# A nanobody against a Marinococcus cyclase

Target, a cyclase from Marinococcus (possibly a single domain): MFKGVFEAQTVVPASREEVWNYFGDPVQLEEMTEFPEVEVESSGKTEAGAEIRLYLYFGIWKTVWDSVITYVDAPNAFQDEGKKLPFPFISWKHTHTFQELGPLTGVHDYIEFESVVPAWMVKCFLNGMFKNRKAFVVKQFSTENKRSSAF

Starting nanobody (VHH): QVQLVESGGGLVQAGGSLRLSCAASERTFNFDAMGWFRQAPGKEREFVAAIYLPVGVIDYADSVKGRFTISRDNNKNTISLQMNSLKPEDTAVYYCAAIDSERRGGIPEFIIHWGQGTQVTVSS

The site spanned a strand surface on the target, including Glu7, Gln9, Val11, Gln99, Leu101 and His108, and a helix bearing Ala135, Val138, Lys139 and Thr143. The binder's CDR1 and CDR3 lay against the strands, and CDR2 reached the helix. Residues are numbered sequentially along each chain.

Every complex described here was modelled, and every binding outcome is a prediction from those models, not a measurement. Each step mutated the parent, the best design up to that point.

## CDR3 on the strands

The first step was Phe110Val. The binder's Phe110 had rested on the target's Gln9, Thr10, Val11, Gln99, Leu101, Gly106 and Val107, with a backbone hydrogen bond to Gln99. Predicted affinity fell steeply, and the variant could not be placed with confidence. Valine was probably too small to cover the surface left open by the side-chain-free Gly106.

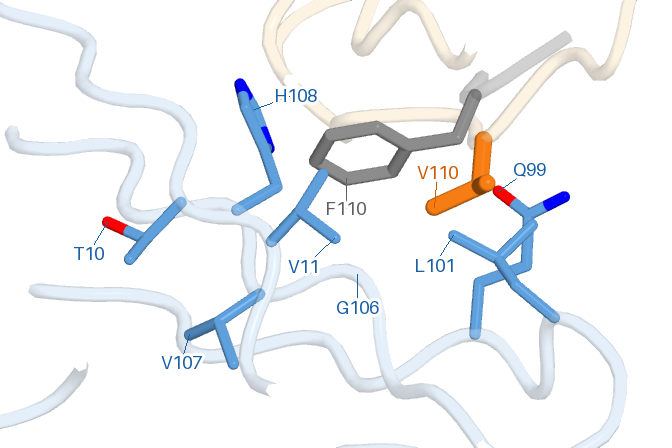
Phe110Val, laid onto the parent's pose near target Val11, Gln99, Leu101 and Gly106, with the old side chain gray, the new one orange and target residues blue. Only one of the repeated predictions is pictured each time, with dashes for its possible hydrogen bonds; some don't hold up in repeat predictions, and the text doesn't count them.

Leu53Met and Arg103Lys came next. In the binder, Leu53 had grazed the target's Lys134, and Arg103 had formed a salt bridge with its Glu7. The pair underperformed in silico. Both interactions survived, although framework Phe37 lost the target's Pro103, and the contacts did not single out either mutation.

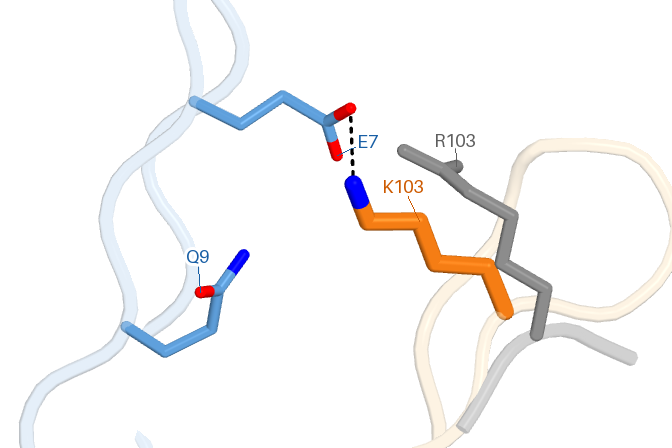
Arg103Lys beside target Glu7 and Gln9.

Pro108Phe was combined with Glu109Thr. The binder's Pro108 had leaned on the target's His108, while Glu109 only brushed target Gln99. This variant outperformed the parent in silico and replaced it. Phe108 covered both Gln9 and His108, and Thr109 hydrogen-bonded to Gln99. Elsewhere, binder Asp32 gained a hydrogen bond to target Gln9, and binder Val55 met target Lys134. Broader packing and better polar pairing may both have contributed.

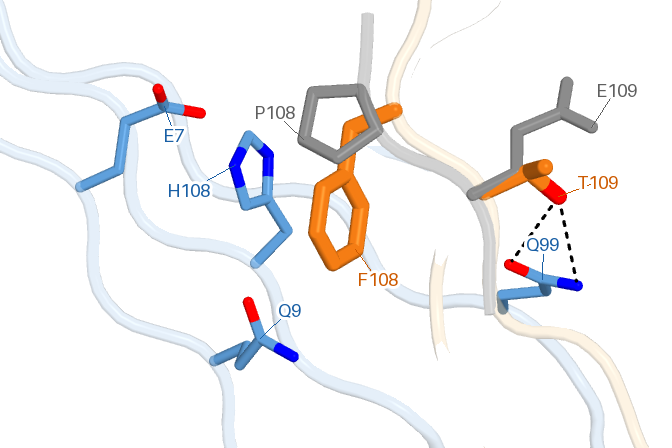
Pro108Phe and Glu109Thr with target Glu7, Gln9, Gln99 and His108.

## Around the target's Val11

Tyr52Met and Ile112Thr altered two packing residues of the binder. Tyr52 had sat against the target's Val11, Pro13 and Val138, and Ile112 against its Leu101. The variant was far less likely to bind, by the model, and had no reliable pose. Losing either the aromatic ring or the nonpolar cover on Leu101 could have been responsible.

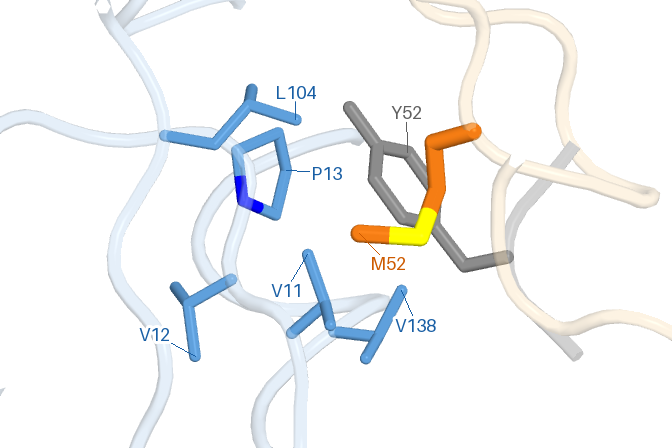
Tyr52Met among target Val11, Pro13, Leu104 and Val138.

The following step paired Asp32Gly with Leu53Lys. Binder Asp32 had hydrogen-bonded to target Gln9 and packed against Gln9 and Val11, whereas Leu53 hardly reached target Lys134. Together the mutations were expected to reduce affinity greatly. Gly32 kept only a faint touch on Val11, Lys53 made no lasting contact, and binder Val55 lost Lys134. The missing hydrogen bond was one plausible cause, and repulsion between the two lysines another.

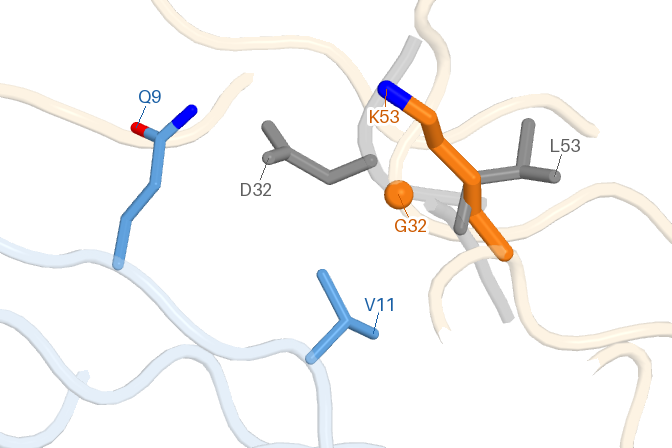
Asp32Gly and Leu53Lys, shown with target Gln9 and Val11.

Asp32Glu and Ala33Arg lengthened that same aspartate and its neighbour, which had touched target Val11. Predicted affinity was essentially unchanged, so the parent stayed. Glu32 kept the aspartate's contacts and added a salt bridge to target Lys134, while Arg33 lay on target Leu104 instead of Val11. Losses elsewhere, including the hydrogen bond from binder Ser101 to target Gln9, may have offset the gains.

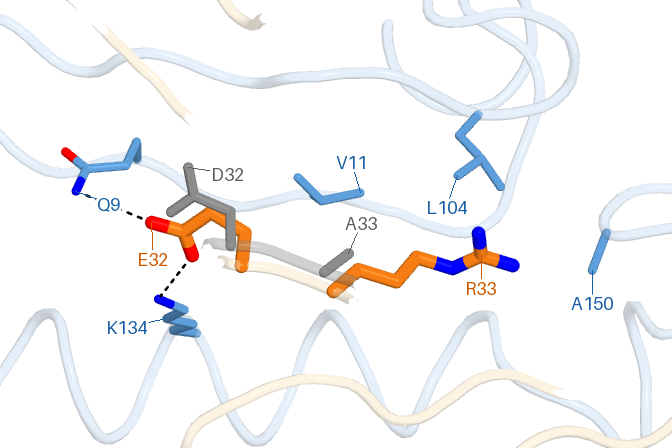
Asp32Glu and Ala33Arg with target Gln9, Val11, Leu104 and Lys134.

Tyr52Met was then tested alone, again replacing the ring that met target Val11, Pro13 and Val138. It was expected to enhance affinity and was carried forward. Met52 kept all three partners. Binder Phe47 now reached target Pro103, and binder Asp59 exchanged target Ser142 for Pro13. A flexible, nonpolar chain perhaps fitted this hydrophobic cluster more closely than tyrosine. The result also implicated Ile112Thr in the earlier double mutant.

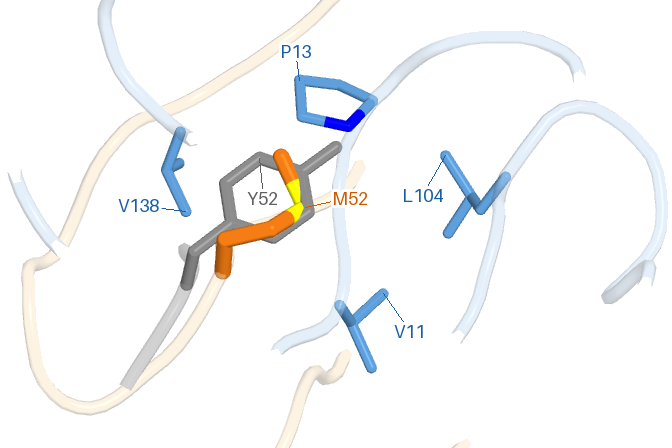
Tyr52Met against target Val11, Pro13, Leu104 and Val138.

## Glu7, the helix and Leu101

Arg103Lys also returned on its own, at the binder's salt bridge to target Glu7. It matched the parent in silico and was not adopted. Lysine preserved the bridge, so either positive side chain seemed adequate. That made Leu53Met the likelier liability in the earlier pair, although the parent had since changed.

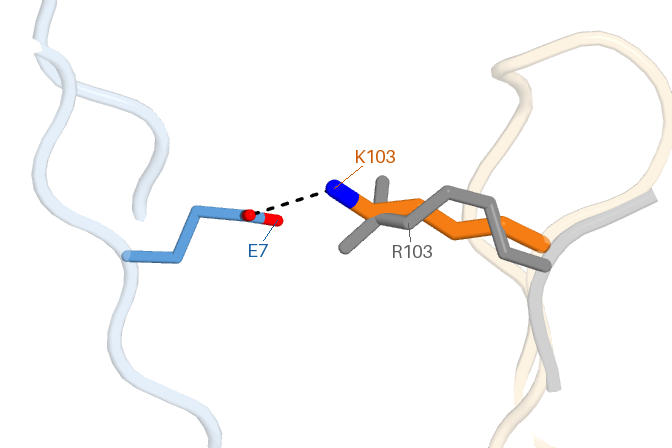
Arg103Lys facing target Glu7.

Pro54Thr and Val57Ala both lay in CDR2. Pro54 had no persistent partner, while Val57 had packed against Val138 and Lys139 of the target helix. The combination was expected to hurt binding. Thr54 remained out of contact, and Ala57 just skimmed Val138. Reduced packing, a loop loosened by losing proline, or both could account for this.

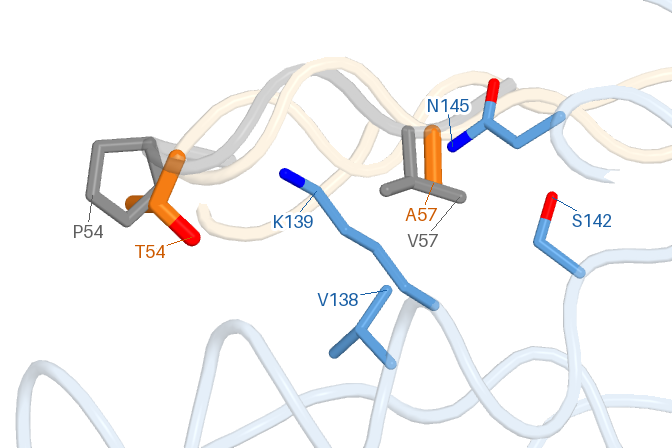
Val57Ala and Pro54Thr, shown with target Val138, Lys139 and Ser142.

Pro54Thr was next joined to Ile99Val, which shortened a binder side chain resting on target Val11 and Leu101. Predicted affinity fell. Val99 retained both partners and Thr54 lightly touched target Gln9, so the contacts offered little explanation. The proline mutation shared by these two steps was suspect, but was never isolated.

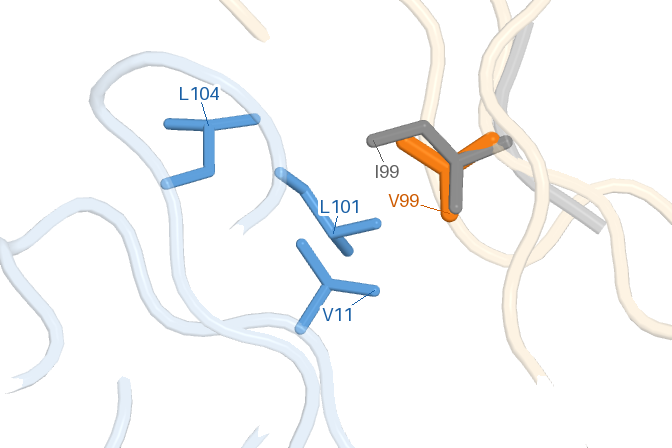
Ile99Val beside target Val11, Leu101 and Leu104.

## The CDR3 aromatics and their neighbours

Ile58Arg was paired with Phe110Asn. Binder Ile58 had made glancing contact with target Thr143, and Phe110 still covered the patch around target Val11, Leu101 and Gly106. The variant underperformed severely in silico, leaving its binding mode unresolved. Arg58 may have contributed, but the result echoed Phe110Val: a small, polar side chain seemed ill suited to this largely nonpolar patch.

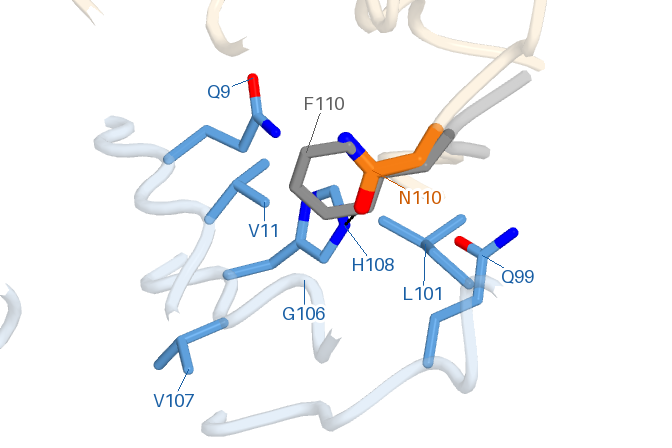
Phe110Asn with target Val11, Gln99, Leu101 and Gly106.

Arg103Asn and Phe108His replaced the binder's partner for target Glu7 and its ring on target Gln9 and His108. By the model, this design was less likely to bind. Asn103 held no stable contact. The new histidine hydrogen-bonded to the target's Glu7 and His108 but left Gln9, as did binder Asp32. The added bonds apparently did not repay the lost salt bridge and packing.

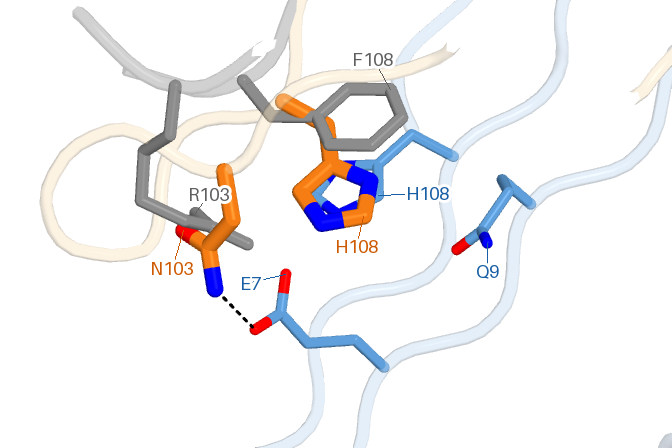
Phe108His and Arg103Asn with target Glu7, Gln9 and His108.

Phe110Trp and Ile112Phe enlarged the binder residues on the Gly106 patch and on target Leu101. Predicted affinity held level, and the parent was retained. Both rings kept their predecessors' packing partners, though Trp110 lacked the backbone hydrogen bond to target Gln99. The surface seemed to accept extra hydrophobic bulk without rewarding it.

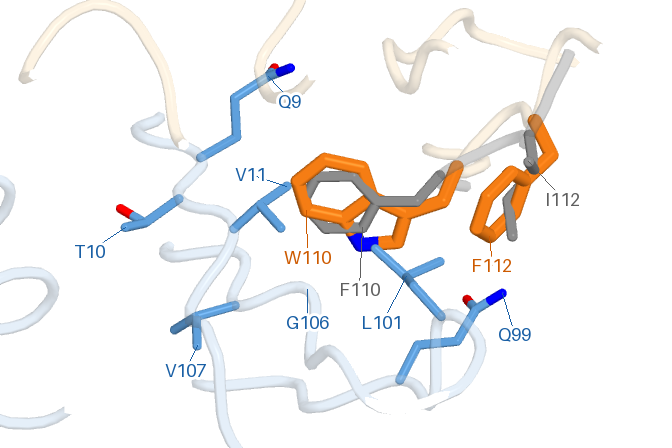
Phe110Trp and Ile112Phe over target Val11, Gln99, Leu101 and Gly106.

## CDR2 along the helix

Val57Phe placed a ring where the binder's valine had met target Val138 and Lys139. It was expected to reduce affinity sharply. Phe57 touched the same two residues, so the contacts alone did not explain the drop. The ring may have been too bulky to let the loop settle against the helix.

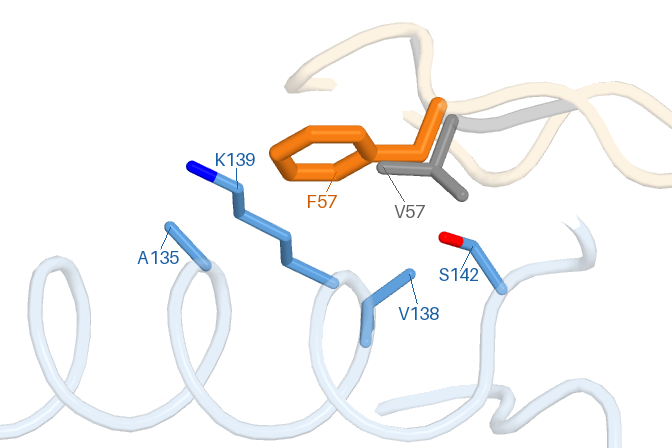
Val57Phe beside target Ala135, Val138, Lys139 and Ser142.

Asp59Ser was tried with Arg103Lys. Binder Asp59 had rested on target Pro13 and hydrogen-bonded to Thr143, and Arg103 had paired with target Glu7. The variant was about as likely to bind as the parent, by the model, and did not displace it. Ser59 lost the hydrogen bond and scarcely reached Pro13, while Lys103 kept the bridge and binder Phe47 gained target Leu104. The bond to Thr143 therefore appeared dispensable.

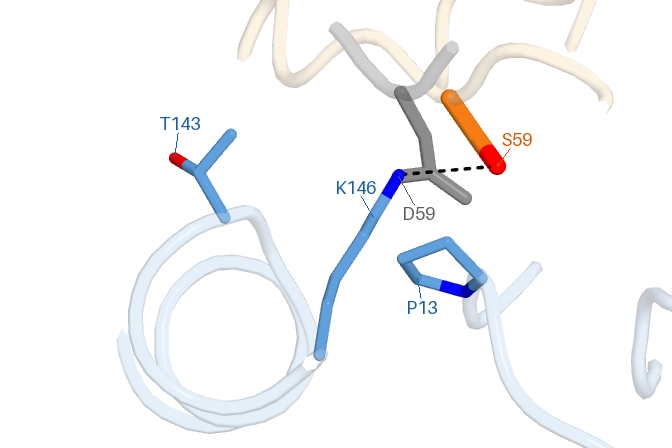
Asp59Ser with target Pro13, Thr143 and Lys146.

## The whole interface

The best design carried Tyr52Met, Pro108Phe and Glu109Thr. It far outperformed the starting nanobody in silico, and its interface was modelled with confidence.

Final sequence: QVQLVESGGGLVQAGGSLRLSCAASERTFNFDAMGWFRQAPGKEREFVAAIMLPVGVIDYADSVKGRFTISRDNNKNTISLQMNSLKPEDTAVYYCAAIDSERRGGIFTFIIHWGQGTQVTVSS

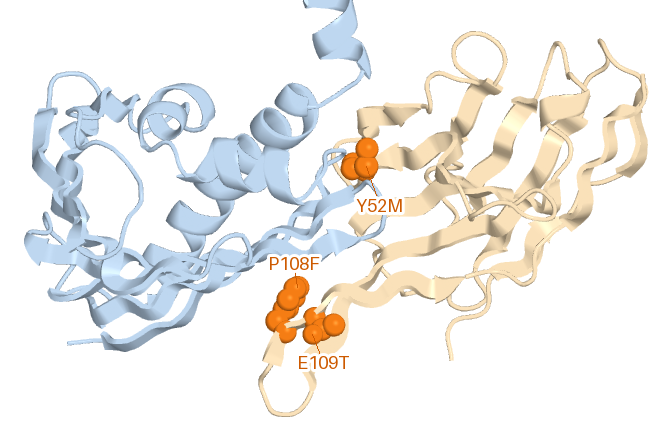
The final complex, with the target pale blue, the binder pale orange and the side chains that differ from the start as orange spheres.

The predictions favored a hydrophobic core on the target's strands. It called for a large aromatic at binder position 110, with nonpolar support from Ile99 and from isoleucine or phenylalanine at 112. Methionine was preferred to tyrosine at 52, and the compact Val57 suited the helix. Phe108 and Thr109 were favored as a pair. Around this core, the better models had an acidic residue at 32 to hydrogen-bond with target Gln9, and arginine or lysine at 103 for target Glu7.

The predictions argued most strongly against a small side chain at 110 or phenylalanine at 57. On evidence from paired mutations only, they also discouraged threonine at 112, glycine at 32, alanine at 57, asparagine at 103 together with histidine at 108, and replacing Leu53 or Pro54.